# Tuning a minibinder against an anti-sigma regulatory factor

The target is an anti-sigma regulatory factor from Mycobacteriaceae.

Target sequence: MNTPTELGFSSNGPADAQTVAEFRNAFAQWLRANFALDADRLSDVLLAVNEALTNSAEFAYVQAQQPGTMSVTARYDAADRRLVAMVSDQGLWLEKTPDGKPSTRGRGIELMRALSDRATIDRSASGTRVQLEFDDCRLVSHECYADSA

Starting minibinder: SIYEEFEEIAQKLKDLLSKYRDGEEVDLEEFKEVFEEFKRIFKELIKYVGKKKNVDLSNQKEHYFSSEFVLKRLEEEEKEKNQ

Co-folded model of the target and the binder:
């Protein structure tokens, strides 16, 4: 009866490689605890989010005297059976090409699009935000709802 | 799985990058080997995903520019030792 529509995950920390690993491990644990995803789908979700986290950390790690921050959030829209993950930072994915032109795109975008049902990347002067959507995700706690008396 | 292989090699690469950031000695040849293995496994991952999703991802390139930056610094340091 009382069904929460907001199963969620959230982590915040420095935009560095160690934190990417920590966030990835925590997210994987959260996915396994809450979703009935087969191994292939679980791998797709984890890889897509890992690529987004790596993009955030990679630009901050090399070019800053101190790392900025990044965050990952995920929520489940039960009405649409949709998992939504969002990775954000306050840096710019600026990287100069060999001819000195700045670039605001990270690599791996086509991979993220292939692994998700929808990928949206919003870049601005205040930061970068990647939203990844995965349709047809089923909760493992569905069994708990059905069986708990 | 290819995801687990990717995670393992990414961790090895991260450990070397952390040593470099912390000012510890990082062996050039070791770094090159780990980075080449990382690139190889990433290409296998891209091939796996491309086949599974029926899309052509063969032009997708690795995105760890921090590793390329550190590699160039290690190569420069090695050349300076030989001068």
């Amino acid at each position: 009866m009382n069904t929460p529509t907001e199963l969620g995950f959230s982590s915040n920390g420095p935009a560095d490689a160690q934190t990417v690993a920590e966030f990835r491990n925590a997210f994987a644990q959260w996915l396994r605890a809450n979703f009935a995803l087969d191994a292939d789908r679980l791998s797709d979700v984890l890889l897509a989010v890992n690529e987004a986290l790596t993009n955030s950390a990679e630009f901050a790690y090399v070019q800053a005297q101190q790392p900025g921050t990044m965050s990952v959030t995920a929520r489940y829209d039960a009405a649409d059976r949709r998992l939504v993950a969002m990775v954000s930072d306050q840096g710019l994915w600026l990287e100069k090409t060999p001819d000195g032109k700045p670039s605001t795109r990270g690599r791996g975008i086509e991979l993220m699009r292939a692994l998700s049902d929808r990928a949206t990347i919003d870049r601005s002067a205040s930061g970068t935000r990647v939203q990844l959507e995965f349709d047809d995700c089923r909760l493992v706690s569905h069994e708990c709802y059905a069986d708990s008396a | 799985s290819i995801y687990e292989e990717f995670e393992e090699i990414a961790q090895k690469l991260k450990d070397l990058l952390s040593k470099y950031r912390d000012g510890e000695e990082v062996d050039l040849e070791e770094f090159k080997e780990v980075f080449e293995e990382f690139k190889r496994i990433f290409k296998e991952l891209i091939k796996y995903v491309g086949k599974k999703k029926n899309v052509d991802l063969s032009n997708q390139k690795e995105h760890y520019f921090s590793s390329e930056f550190v590699l160039k610094r290690l190569e420069e340091e090695e050349k300076e030792k030989n001068q």

Every structure and every change in binding described here is computed, not measured.

## Helix 2, helix 3 and the loop between them

The first variant, p.Phe42Asp, replaces a ring on binder helix 2 that rests against target Leu111. Binding is expected to decrease relative to the parent sequence, meaning the best design so far. Asp42 forms a salt bridge with target Arg107, but losing the Leu111 contact and putting an acid near target Glu51 probably cost more. Phe42 stays.

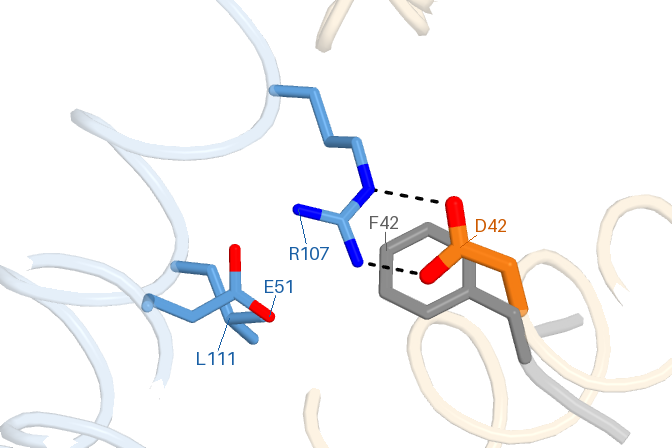
p.Phe42Asp beside target Glu51, Arg107 and Leu111, with the old side chain gray, the new one orange and target residues blue. In every panel, a dashed line is a polar contact in that particular model; a bond that most other predictions lack is treated as absent in the text.

On binder helix 3, p.Ser66Leu changes a serine that hydrogen-bonds to the backbone of target Glu58. With leucine in place, the binder is predicted to bind far more loosely, and the mutation is dropped. No reliable bound structure emerges; plausibly, a bulky side chain unable to hydrogen-bond fits this spot poorly.

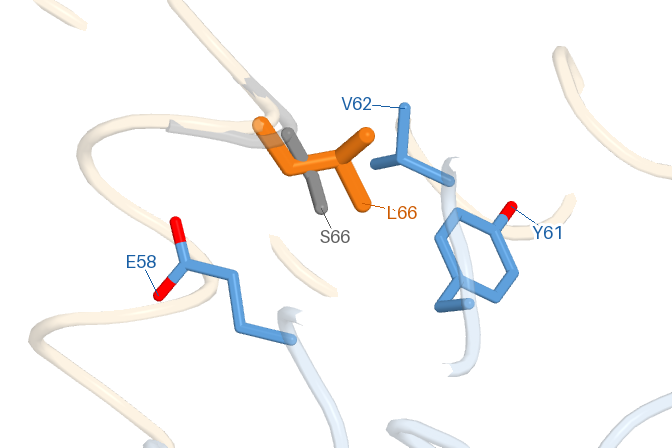
p.Ser66Leu overlaid on the parent's pose, with target Glu58, Tyr61 and Val62.

A turn further along, p.Phe69Asn removes a ring that touches target Val62. Predicted binding is essentially unchanged, so the parent sequence stands. Asn69 finds no lasting partner, while binder His63 gains packing against target Glu51 and binder Arg21 leaves target Tyr61. The Val62 contact appears dispensable.

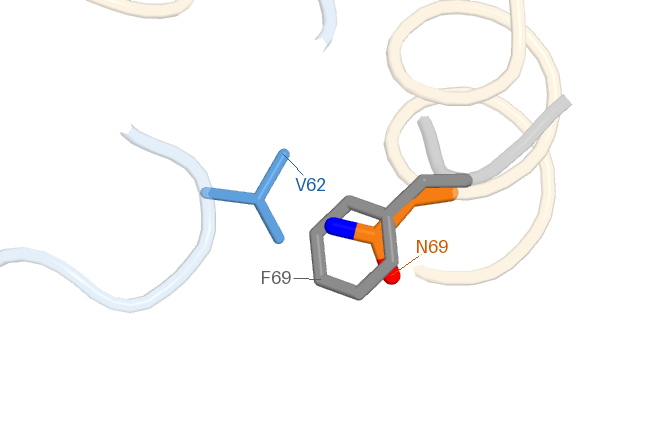
p.Phe69Asn with target Val62.

Variant p.Ser66Asn puts an amide in place of the hydroxyl bonded to the backbone of target Glu58. It shows no real change in computed affinity and is not kept. Asn66 preserves that hydrogen bond and also touches target Phe59, suggesting that a compact polar group can do serine's job where leucine cannot.

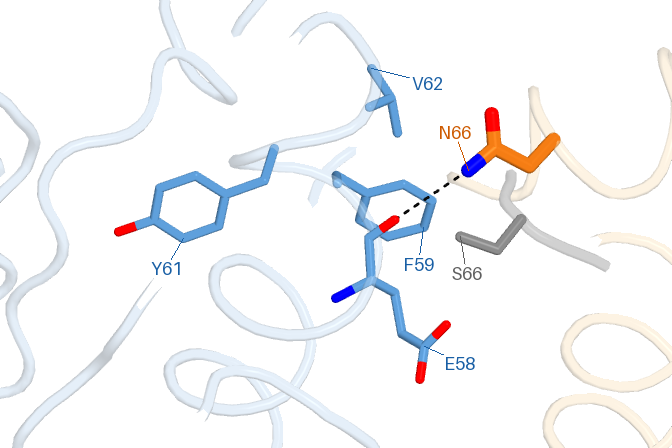
p.Ser66Asn with target Glu58, Phe59, Tyr61 and Val62.

With p.Phe69Leu, the ring against target Val62 becomes a smaller hydrophobic group. One would expect this variant to bind about as tightly as the parent sequence, which is retained. Leu69 makes no persistent target contact, another sign that this position contributes little.

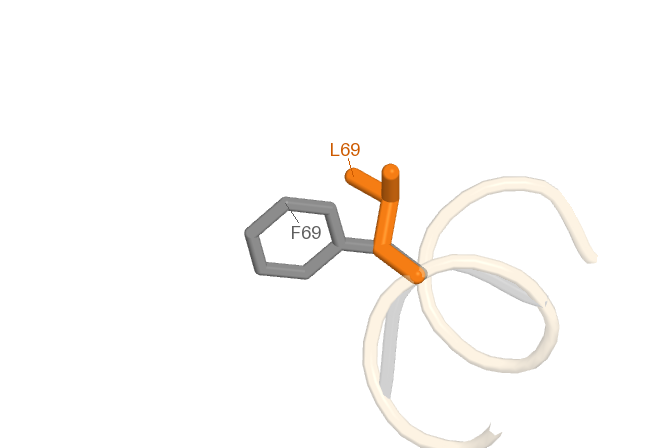
p.Phe69Leu, with the parent binder overlaid on the variant's pose and no target residue near enough to draw.

In the binder's loop, p.His63Phe replaces a histidine that hydrogen-bonds to target Glu51 and lies against target Thr54 and Arg107. Binding is expected to fall sharply, so His63 stays. The variant cannot be placed on the target with confidence. Phenylalanine offers a ring but no nitrogens, so histidine's polarity may be what suits this charged neighborhood.

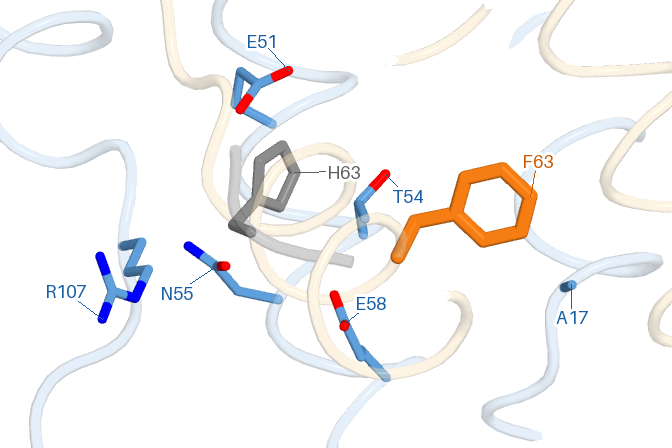
p.His63Phe overlaid on the parent's pose, with target residues including Glu51, Thr54 and Arg107.

## Helix 1, the loop and helix 3

On binder helix 1, p.Lys14Glu reverses the charge of a residue touching target Ala17. The binder is predicted to hold the target more tightly, and this variant becomes the parent sequence. Glu14 keeps the Ala17 contact and adds a salt bridge with target Arg24, the likely source of the gain, since lysine would tend to repel that arginine. Elsewhere, binder Phe42 meets target Glu51, binder His63 hydrogen-bonds to the backbone of target Gly106, and binder Gln60 loses its bond to the backbone of target Leu111.

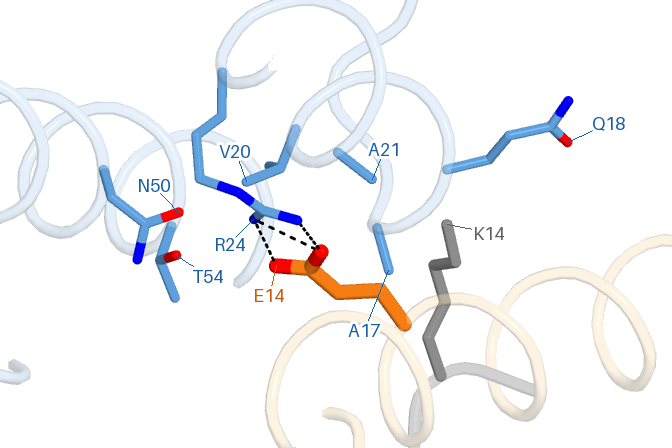
p.Lys14Glu with target residues including Ala17, Ala21 and Arg24.

Back in the loop, p.Leu57His alters a leucine nestled against target Glu110 and Ala114. Relative to the new parent sequence, predicted binding deteriorates badly, and Leu57 is retained. There is no trustworthy structure to inspect, but a flat, polar ring may be a poor substitute for leucine's nonpolar packing.

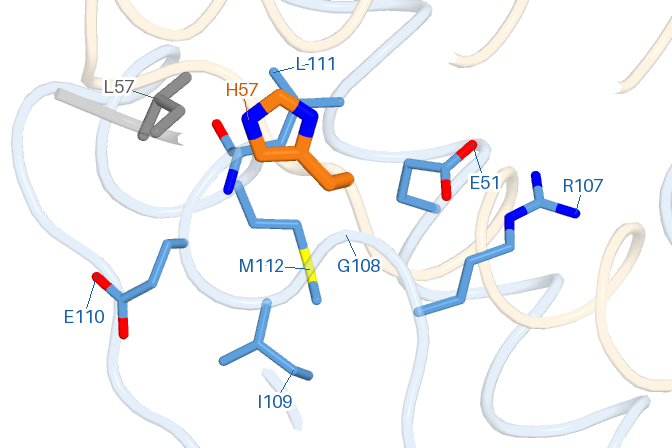
p.Leu57His overlaid on the parent's pose, with target Glu51 and the stretch from Arg107 to Met112.

Variant p.Ser66His changes a serine that now hydrogen-bonds to target Glu58 through both its backbone and its side chain. The result is a large loss in computed affinity, and serine stays. The bound arrangement is uncertain. Because histidine can hydrogen-bond yet fares like leucine, polarity alone seems insufficient: the side chain probably must also be compact.

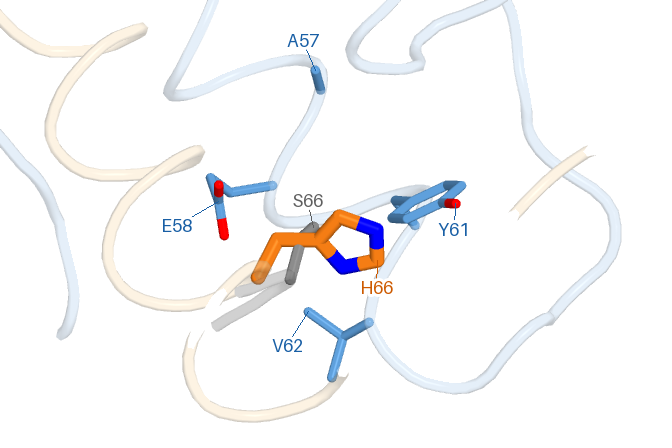
p.Ser66His overlaid on the parent's pose, with target Ala57, Glu58, Tyr61 and Val62.

Mutation p.Phe69Asp puts a charge in place of a ring that, in this parent sequence, has no stable contact with the target. One would expect about equally tight binding, and the mutation is not carried forward. Asp69 is likewise unengaged, which would explain why amide, aliphatic and acidic replacements are all tolerated.

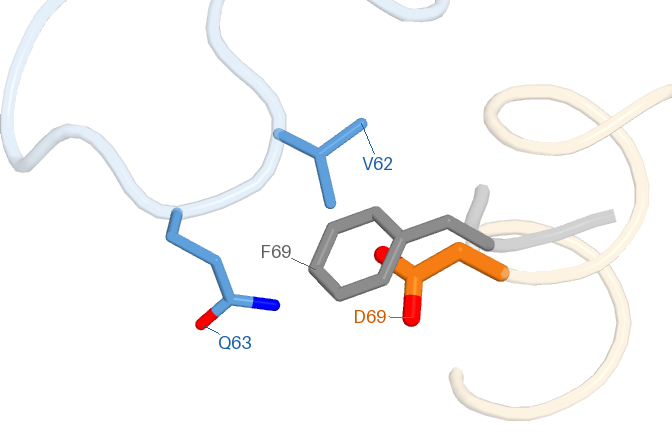
p.Phe69Asp with target Val62 and Gln63.

In the loop, p.Gln60Lys replaces a glutamine leaning on target Glu110. Binding is expected to stay level, leaving the parent sequence as it is. Lys60 touches the same glutamate without forming a salt bridge, so mere proximity of opposite charges apparently adds little here.

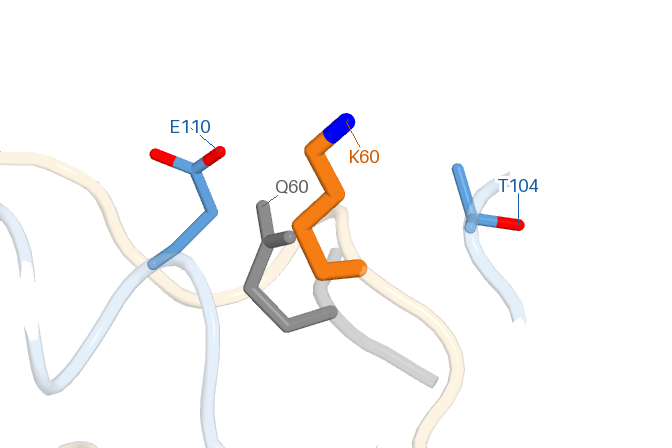
p.Gln60Lys with target Thr104 and Glu110.

## The surface around target Glu51, Leu111 and Leu47

On binder helix 2, p.Phe42Arg replaces the ring that now lies against target Glu51, Arg107 and Leu111. With arginine there, the binder is predicted to bind far more tightly, and the mutation joins Glu14 in the parent sequence.

Arg42 forms a salt bridge with target Glu51 and touches target Arg107 despite their like charges. The binder's loop gives up some contacts: Glu62 loses a hydrogen bond to the backbone of target Gly108, and His63 parts from target Arg105 and Gly106. Pairing with Glu51 seems to outweigh these costs. Aspartate paired with Arg107 instead and lowered predicted affinity, so the target's acid appears to be the partner that matters.

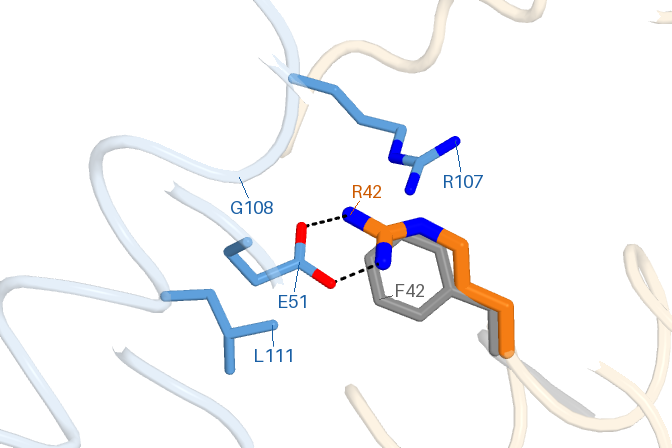
p.Phe42Arg with target Glu51, Arg107, Gly108 and Leu111.

One turn along, p.Ile46Leu reshapes a side chain that only grazes target Leu111. Predicted binding holds steady, and Ile46 stays. Leu46 settles more fully against Leu111, while target Ala114 exchanges its contact with binder Leu57 for one with binder Lys53. These small shifts may simply cancel.

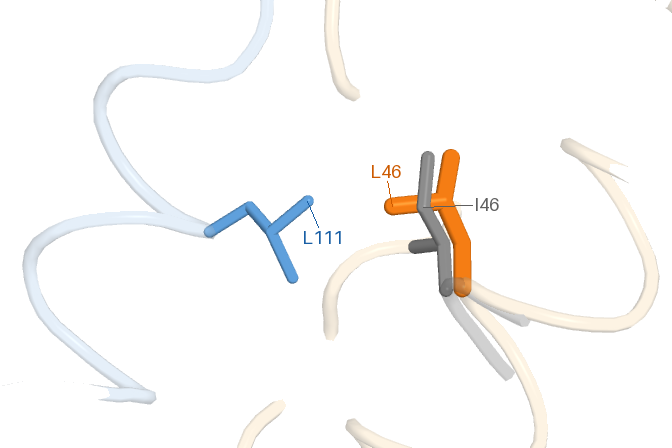
p.Ile46Leu with target Leu111.

Next door, p.Leu45Gln puts a polar residue in place of a leucine resting on target Leu47. It brings a gain in computed affinity and enters the parent sequence. Gln45 still lies against Leu47. Binder Tyr48 gains a hydrogen bond to target Asp40, binder Phe6 reaches target Asn50, and binder Lys61 approaches the like-charged target Arg105. Packing is lost between binder Arg42 and target Arg107, and between binder Leu57 and target Ala114. Glutamine's own contact does not explain the gain, which may come from a small resettling of the interface.

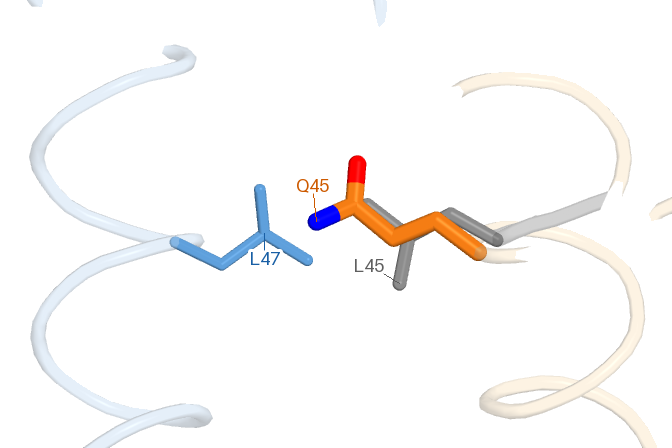
p.Leu45Gln with target Leu47.

Mutation p.Arg42Leu exchanges the arginine that pairs with target Glu51, close to target Arg107, for a nonpolar residue. One would expect much weaker binding than with the parent sequence, so Arg42 remains. No dependable complex is predicted, but the drop fits the idea that the Glu51 salt bridge is worth more than relief from repulsion by Arg107.

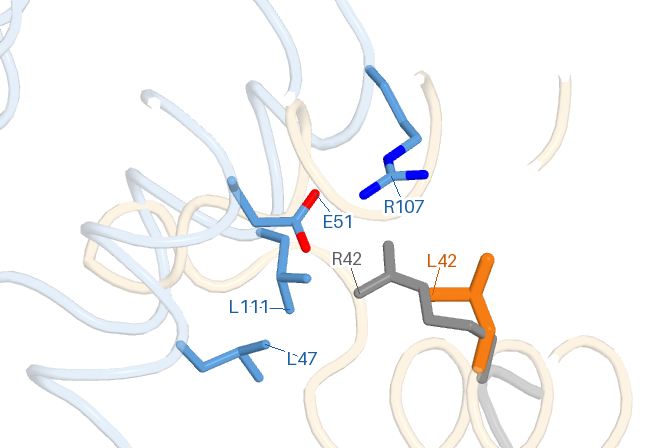
p.Arg42Leu overlaid on the parent's pose, with target Leu47, Glu51, Arg107 and Leu111.

On binder helix 1, p.Phe6Trp enlarges a ring that contacts target Leu47 and Asn50. Binding is expected to remain about the same, and Phe6 is kept. Trp6 holds both contacts and reaches target Arg24, while binder Ser18 gains a hydrogen bond to target Gln18. There seems to be room for the larger ring, though why the added contacts bring no benefit is unclear.

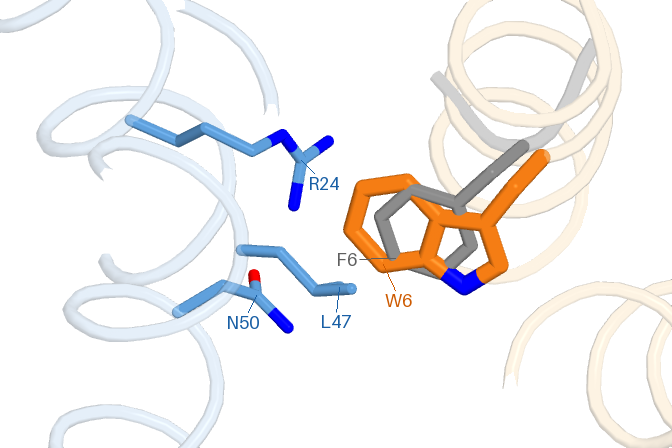
p.Phe6Trp with target Arg24, Leu47 and Asn50.

## The whole interface

The best design is p.Lys14Glu + p.Phe42Arg + p.Leu45Gln. It is predicted to bind far better than the starting sequence, with a confidently modelled interface.

Final sequence: SIYEEFEEIAQKLEDLLSKYRDGEEVDLEEFKEVFEEFKRIRKEQIKYVGKKKNVDLSNQKEHYFSSEFVLKRLEEEEKEKNQ

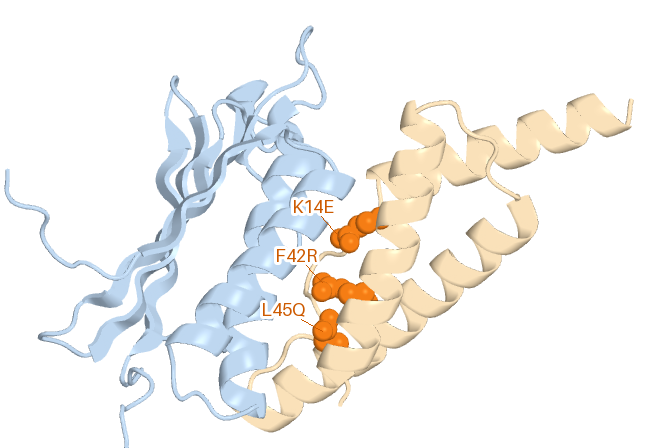
The final complex, with the target pale blue, the binder pale orange and side chains that differ from the start as orange spheres.

The predictions favor well-placed charges on the binder: arginine at 42 for target Glu51, and glutamate at 14 for target Arg24. Against target Leu47, they prefer glutamine to leucine at binder position 45 and accept either phenylalanine or tryptophan at 6. The final model also places binder Tyr3 and Val49 on the target's helical leucines, and binder Tyr48, Lys52 and Lys53 at the acidic patch of target Asp40 and Asp44, although no variant tests these positions.

In the binder's loop and helix 3, the predictions favor keeping nonpolar Leu57, polar His63 and a compact hydrogen-bonding residue at 66, either serine or asparagine. Positions 46, 60 and 69 tolerate the replacements tried. The choices to avoid, on these predictions, are aspartate or leucine at 42, histidine at 57, phenylalanine at 63, and leucine or histidine at 66.